Side-chain changes in a nanobody against an HxlR-type helix-turn-helix protein

How does a binder cover a helical surface where greasy side chains lie among charged ones? Burying hydrocarbon is favorable, but stripping water from a lysine or glutamate is costly unless a partner takes its place. This is the problem posed by our target, an HTH hxlR-type domain-containing protein from the Bacteroidota/Chlorobiota group.

The target sequence: MENNLNPAHCPAMDTIALIGGRWKVVILHVLSKHARRFGEISVRVPSISRKVLTEQLKELEADGLISRKQYNELPRKVEYALTEYGESLCPLLAYIAAWTKESVHTRLN

The starting binder, a nanobody of 115 residues: QLQLVESGGGLVQAGGSMRLSCAASRNTAWHYVGWHRQAPGKQRELVAKIAVTYIKYADSVKGRFTISRDNTKNTVYLQMNSLKVEDTAVYYCAATDLLFGDEYWGQGTQVTVSS

Folding the sequences together gives this model.
């Protein structure tokens, strides 16, 4: 059943809430290249604290955008990867990044 | 790592056409992908680039060259029409990550336009 739009509610706002904040888009981009361990994500996002990264990864997992895999090997290995759902967001996020880059250069010139 | 392989270069008569291809080893959804060229004794210059739907051309090739992308093949094309002797150069495919700025370069392909 198609959702009827209320003026105060917009499906695009649901998407913004899903990926909003300073960190989630960057984390999804980092993971779009391949599965990575916590430390590998952390070094690619140098201003994020360990506590914040943990919280962001938990939220992304709860929203079904990433998965967490724990391996039974020594030393213990945990990796994060995009789910199929998370992969489906990548073209949208790339559009946003490209638009911003072109718009900022135009405004500043 | 992302690898780029150019093809389609060679010798062509002035006024002719040529199509270059740049095959990427993985998808480039998060990249500007494009072409640069370097003529002997000159600095490498941007020819054309594409990111999603954003396209930019050097002034010297506008109206003659067309960049396009086939996402199903991870391939970017440069259609070069109305070629001039001054288009002679080594053409390099390049990709730049939209967020972190990492650059990846192909080995180059020679395009020679004879008069």

Every structure and binding outcome here is a computer prediction, with nothing measured. Numbering runs sequentially along each chain and follows no antibody scheme. All changes fall in the binder's recognition loops, CDR1, CDR2 and CDR3, and each candidate is compared with the reference, the best design so far.

1. How does aspartate 97 to serine, in CDR3, fare against the starting design? Result: It is predicted to fare worse. The change removes a negative charge, but neither design is placed reliably on the target, so no contact explains the loss.

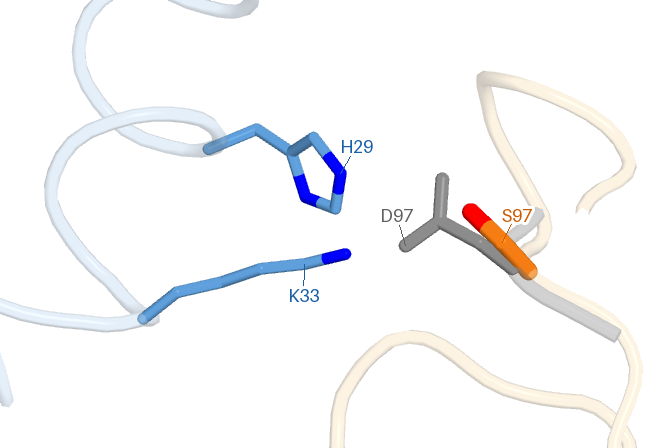
Aspartate 97 (gray, old) to serine (orange, new), with target His29 and Lys33 in blue. Each close-up shows one of several predicted models, with close polar atoms joined by dashes; the text follows the consensus of the predictions, so the two can differ.

2. Does leucine 98 to tyrosine, in CDR3, raise, lower or preserve binding? Result: It lowers predicted binding. A branched hydrocarbon gives way to a larger, more polar ring, but without a trustworthy pose we cannot say what either touches.

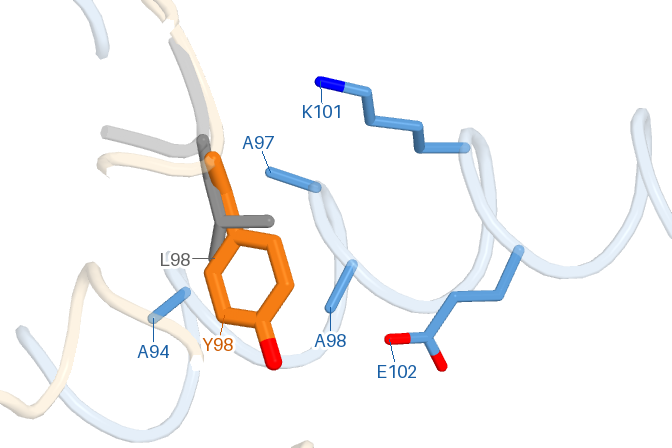
Leucine 98 to tyrosine, with target Ala94, Ala98 and Lys101.

3. Do alanine 51 to tyrosine, in CDR2, and aspartate 97 to tryptophan make the binder stickier? Result: No, it is modelled as less sticky. Both changes add aromatic bulk. The binding geometry remains uncertain, and we cannot divide the blame between them.

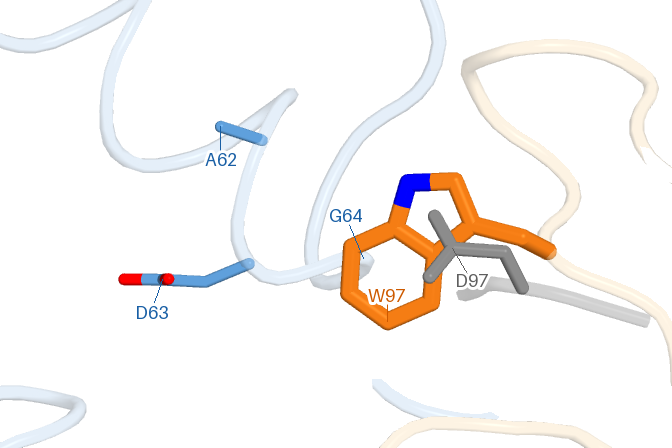
Aspartate 97 to tryptophan, with the old binder laid onto the new pose beside target Ala62, Asp63 and Gly64.

4. Is tryptophan 30 to asparagine, in CDR1, positive, negative or null for affinity? Result: Negative, by prediction. A broad ring becomes a small amide, again with no dependable contacts to interpret. The starting design remains the reference.

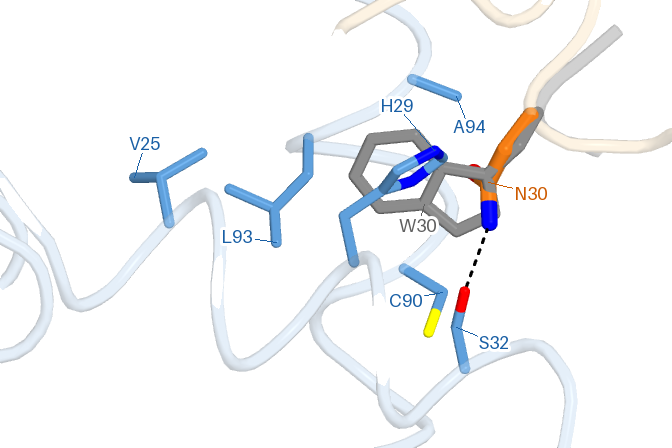
Tryptophan 30 to asparagine, with target His29, Ser32, Cys90 and Leu93.

5. Up, down or flat: where does binding go after alanine 29 to valine, in CDR1? Result: Up, in the model. The binder now takes a credible pose, with Val29 resting against target Cys90 and Pro91. A little more hydrocarbon plausibly fills space beside these nonpolar residues. Val29 is carried forward in the new reference.

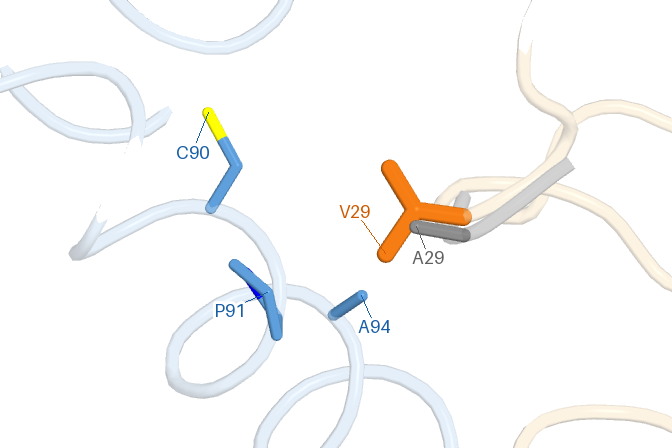
Alanine 29 to valine, with target Cys90, Pro91 and Ala94.

6. Are arginine 26 to proline, in CDR1, and leucine 98 to histidine likely to hurt the interaction? Result: Yes, they are predicted to hurt it badly. In the reference, Arg26 grazes target Lys33 and Leu98 lies against target Ala98. The candidate has no reliable pose. Proline may distort its loop and histidine may suit a nonpolar contact poorly, but this pair cannot separate the two effects.

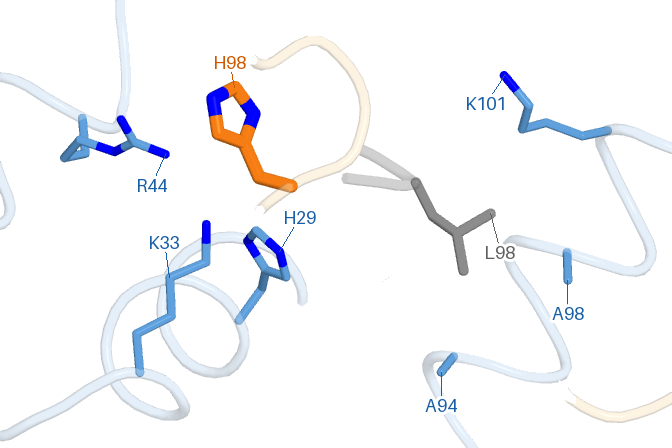
Leucine 98 to histidine, with the candidate laid onto the earlier pose near target Ala94, Ala98 and Lys101.

7. How does tryptophan 30 to phenylalanine fare together with tyrosine 54 to arginine, in CDR2? Result: Far worse, as computed. The reference's Trp30 nestles against target His29, Cys90, Leu93 and Ala94 and hydrogen-bonds to Ser32, while its Tyr54 touches and hydrogen-bonds to target Glu102. The candidate cannot be placed with confidence. Phenylalanine lacks tryptophan's breadth and ring NH, though either change could be responsible.

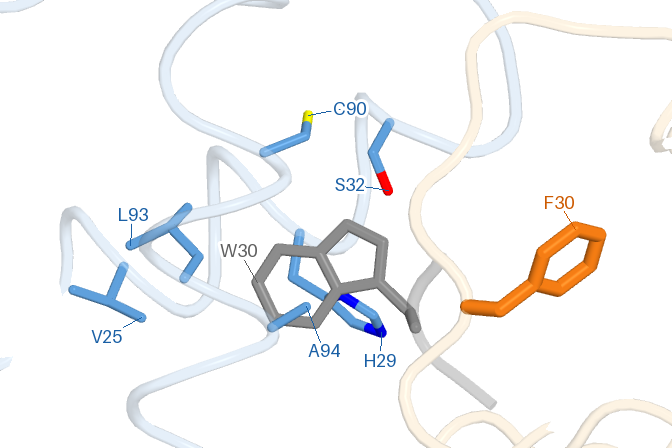
Tryptophan 30 to phenylalanine, with target His29, Ser32, Cys90 and Leu93.

8. Does glycine 101 to aspartate, in CDR3, raise, lower or preserve binding? Result: It raises predicted binding. Glycine makes no lasting contact, whereas Asp101 forms a salt bridge with target Lys101. Elsewhere, binder Arg26 settles against target Lys33, and binder Tyr54 against target Ala98 and Trp99. The gain may come from the charge pair, from a steadier loop once flexible glycine is gone, or from both. Asp101 joins the reference.

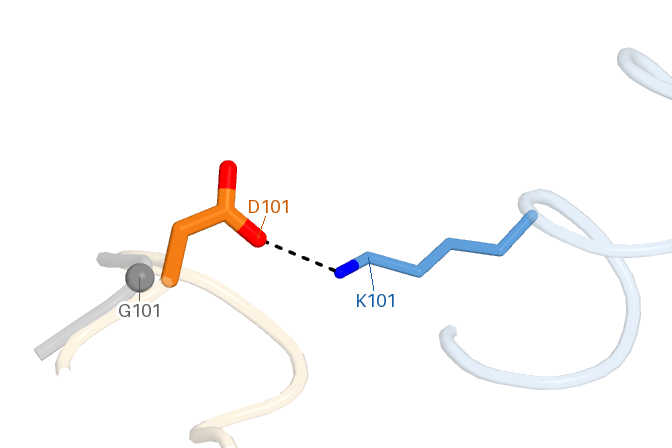
Glycine 101 to aspartate, with target Lys101.

9. Do aspartate 101 to asparagine and tyrosine 104 to tryptophan, both in CDR3, make the binder stickier? Result: No, about equally sticky in the model. Neutral Asn101 only brushes target Lys101, Trp104 loses tyrosine's faint touch on target Lys33, and binder Arg26 stops packing there. Either the salt bridge is dispensable or tryptophan compensates in a way the contacts do not show. The reference stands.

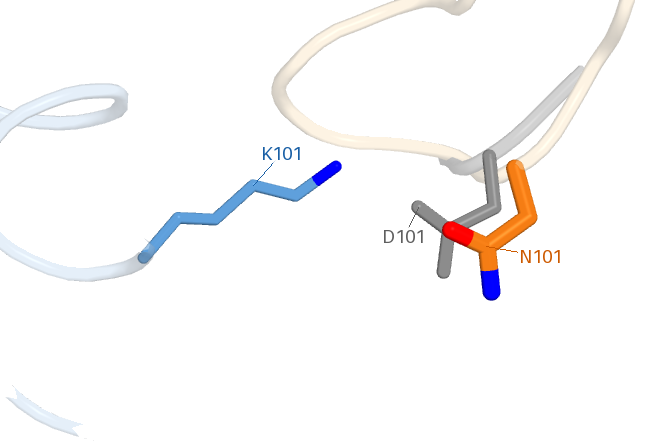
Aspartate 101 to asparagine, with target Lys101.

10. How should we rate aspartate 97 to glutamate with leucine 99 to phenylalanine, in CDR3: positive, negative or null? Result: Negative for predicted affinity. Glu97 keeps the salt bridge to target Lys33 but trades a hydrogen bond to His29 for a backbone one with Lys101. Phe99 adds target Val25 and Ala97 to leucine's partners, Val26 and His29. Meanwhile binder Asp101 loses its salt bridge and Arg26 its packing, so the larger residues may shift the fit. New contacts need not mean a better design.

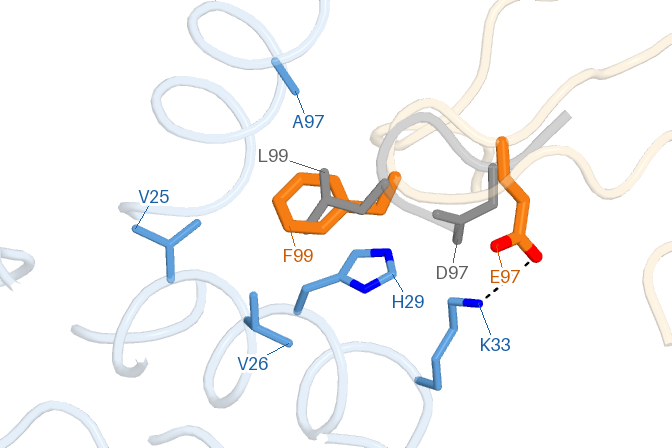
Leucine 99 to phenylalanine and aspartate 97 to glutamate, with target Val25, Val26, His29, Lys33 and Ala97.

11. Is binding up, down or flat after tryptophan 30 to arginine? Result: Sharply down, by prediction. No dependable pose remains. Arginine can donate hydrogen bonds, but its flexible, charged chain is probably a poor substitute for a flat ring against target Cys90, Leu93 and Ala94.

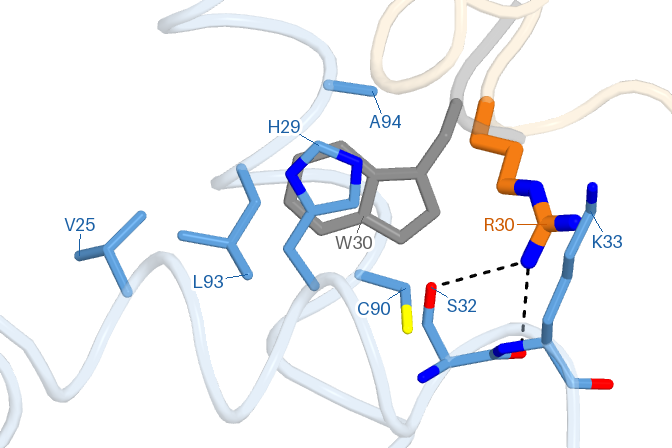
Tryptophan 30 to arginine, with target His29, Ser32, Lys33 and Leu93.

12. Would tryptophan 30 to leucine hurt the interaction? Result: Yes, the expected harm is large. The pose again becomes uncertain. Leucine is greasy but smaller, and it cannot hydrogen-bond to target Ser32, which suggests that hydrophobicity alone is not enough here.

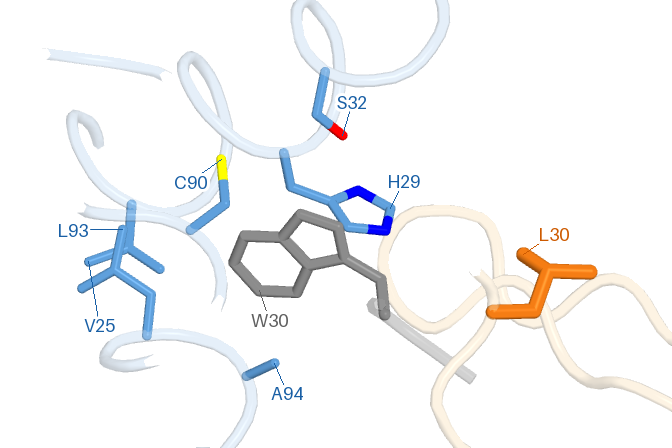
Tryptophan 30 to leucine, with the candidate laid onto the earlier pose near target His29, Ser32 and Leu93.

13. How does the binder fare with histidine 31 to tyrosine, in CDR1, and tyrosine 54 to isoleucine? Result: It is predicted to fare better. His31 has no steady partner, whereas Tyr31 leans on target Lys33 and hydrogen-bonds to it. Ile54 keeps the packing on target Tyr95, Ala98 and Trp99 but leaves Glu102, which now forms a salt bridge with binder Lys49. These gains apparently outweigh the loss of binder Arg26's packing and of Leu98's backbone hydrogen bond to target Lys101. Neither change can claim the credit alone, and both enter the reference.

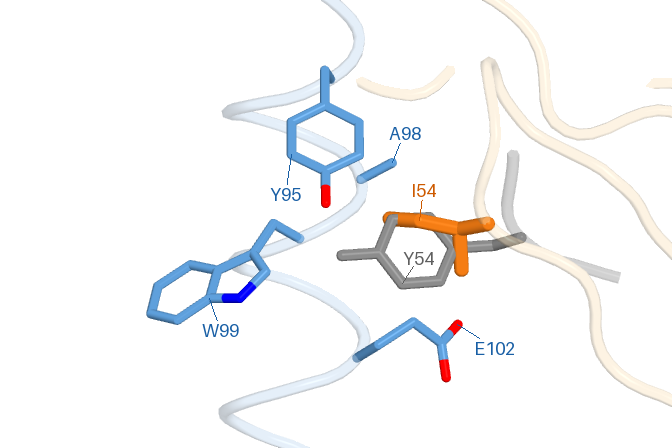
Tyrosine 54 to isoleucine, with target Tyr95, Ala98, Trp99 and Glu102.

14. Do tryptophan 30 to phenylalanine and leucine 98 to glycine raise, lower or preserve binding? Result: They lower computed binding greatly. The ring at position 30 shrinks, and the side chain that covers target Ala94 and Ala98 disappears. Lost packing is a reasonable guess, but the candidate has no reliable pose in which to check it.

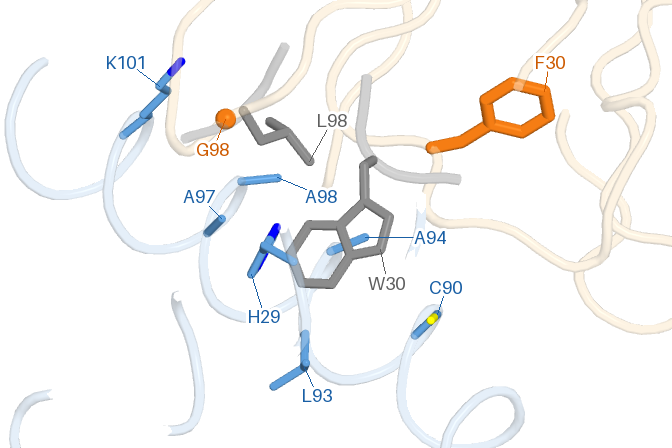
Tryptophan 30 to phenylalanine and leucine 98 to glycine, with target His29, Leu93, Ala94 and Ala98.

15. Is the binder stickier with valine 29 to tyrosine and tyrosine 32 to asparagine, both in CDR1? Result: No, it is modelled as far less sticky. Tyr29 touches target Pro91 and Ala94, where valine touches Cys90 and Pro91. Binder Tyr32 packs against target Glu102 and hydrogen-bonds to it, but the shorter Asn32 hardly reaches it. Excess bulk at 29, lost reach at 32, or both may be the cause, and added packing elsewhere does not compensate.

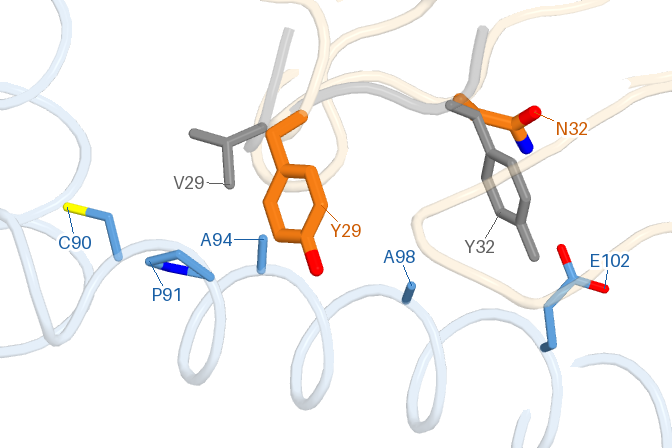
Valine 29 to tyrosine and tyrosine 32 to asparagine, with target Cys90, Pro91, Ala94 and Glu102.

16. Are valine 29 to isoleucine and leucine 99 to isoleucine positive, negative or null for affinity? Result: Positive, by prediction. Ile29 keeps target Pro91 but loses Cys90, Ile99 keeps target His29 but loses Val26, and binder Arg26 regains its packing on target Lys33. These contacts do not readily explain the gain, which may reflect a subtler fit of shape. Both isoleucines are carried forward.

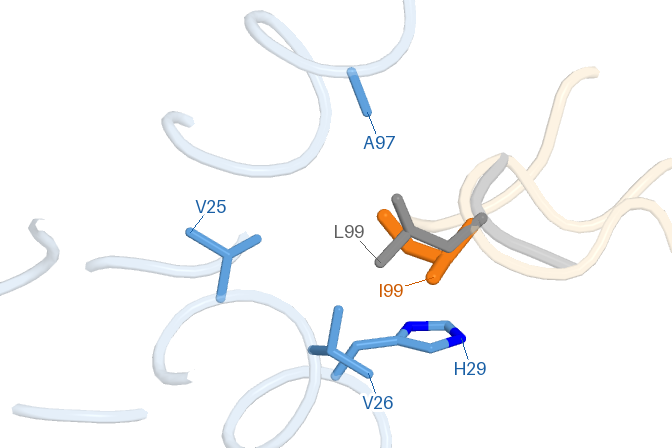
Leucine 99 to isoleucine, with target Val25, Val26, His29 and Ala97.

17. Up, down or flat: what follows tryptophan 30 to serine with phenylalanine 100 to methionine, in CDR3? Result: Predicted binding goes far down. Ser30 hydrogen-bonds to target Lys33 but gives up all of tryptophan's packing. Met100 retains target His29 while losing phenylalanine's contacts with Val26 and Val30. A new polar contact probably cannot repay so much uncovered nonpolar surface.

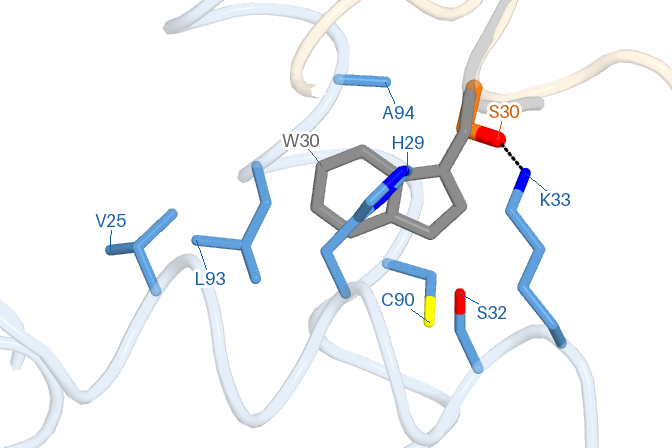
Tryptophan 30 to serine, with target His29, Ser32, Lys33 and Leu93.

18. Is leucine 98 to histidine, on its own, likely to hurt the interaction? Result: Yes, severely, in the model. Leu98 lies against target Ala94, Ala98 and Lys101. His98 still touches the alanines and makes a backbone hydrogen bond with Lys101, and binder Tyr32 and Lys56 even gain contacts. The contacts alone therefore do not explain the loss. One inference is that burying a polar ring against methyl groups is costly.

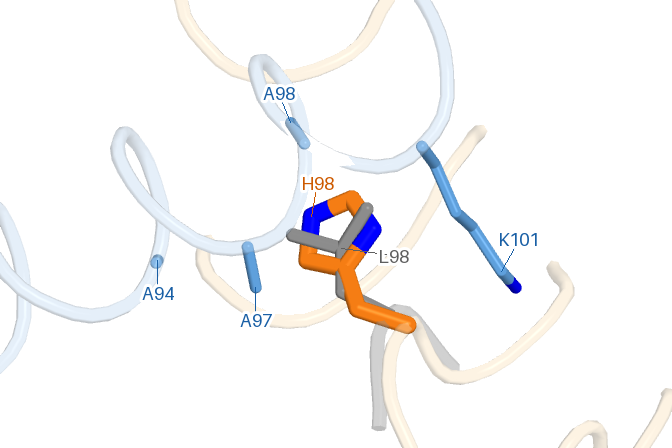
Leucine 98 to histidine, with target Ala94, Ala97, Ala98 and Lys101.

19. How does tryptophan 30 to tyrosine fare against the reference? Result: It is predicted to fare far worse. Tyr30 touches target His29, Ser32, Cys90 and Ala94, but loses Leu93 and the hydrogen bond to Ser32. An aromatic ring with a hydrogen-bond donor seems insufficient without tryptophan's shape.

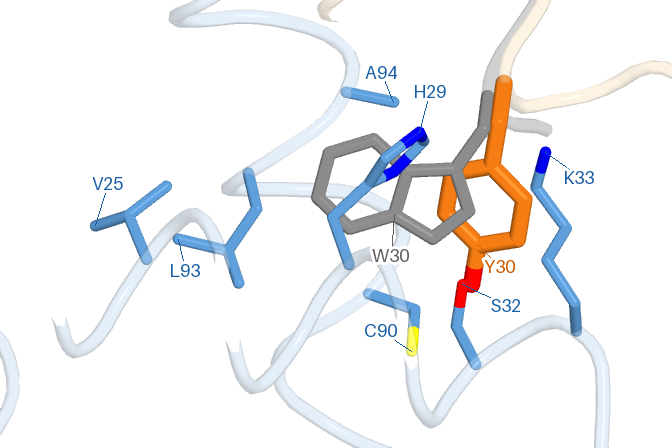
Tryptophan 30 to tyrosine, with target His29, Ser32, Cys90, Leu93 and Ala94.

The best design overall is candidate 16, which differs from the start by Ile29, Tyr31, Ile54, Ile99 and Asp101. Its predicted binding is far better than the start's, and its interface is modelled with moderate confidence.

Its sequence: QLQLVESGGGLVQAGGSMRLSCAASRNTIWYYVGWHRQAPGKQRELVAKIAVTIIKYADSVKGRFTISRDNTKNTVYLQMNSLKVEDTAVYYCAATDLIFDDEYWGQGTQVTVSS

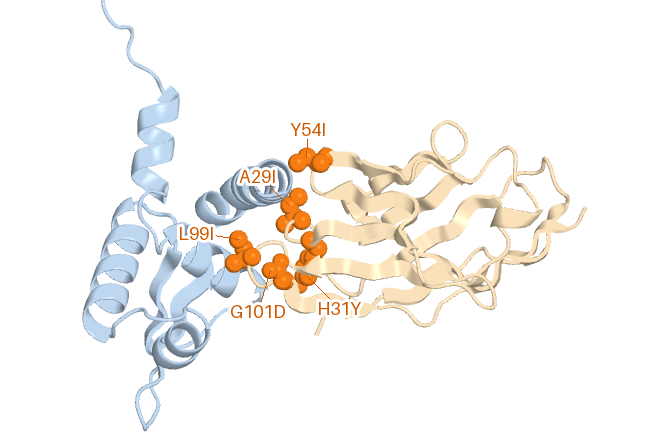
The whole final complex, with the target pale blue, the binder pale orange and the side chains that differ from the start as orange spheres.

What, then, does this target want? Most clearly, the predictions favor tryptophan at binder position 30, spanning target His29, Cys90, Leu93 and Ala94 while hydrogen-bonding to Ser32, and leucine at 98, over target Ala94 and Ala98. Around these they favor branched hydrocarbons: valine or isoleucine at 29 beside target Pro91 and, on the evidence of paired changes, isoleucine at 54 against target Tyr95 and Trp99 and at 99 against target His29. Binder Phe100 extends the nonpolar cover to target Val26 and Val30.

The favored design also gives the target's charges partners. Target Lys33 meets binder Asp97 and Tyr31, target Glu102 meets binder Tyr32 and Lys49, and target Lys101 meets binder Asp101, although that last salt bridge may be dispensable. The predictions argue against replacing Trp30, even with another aromatic residue, and against polar rings at 98. Less certainly, because the changes come in pairs, they also disfavor shortening Tyr32 or adding bulk at 29, 97 and 99.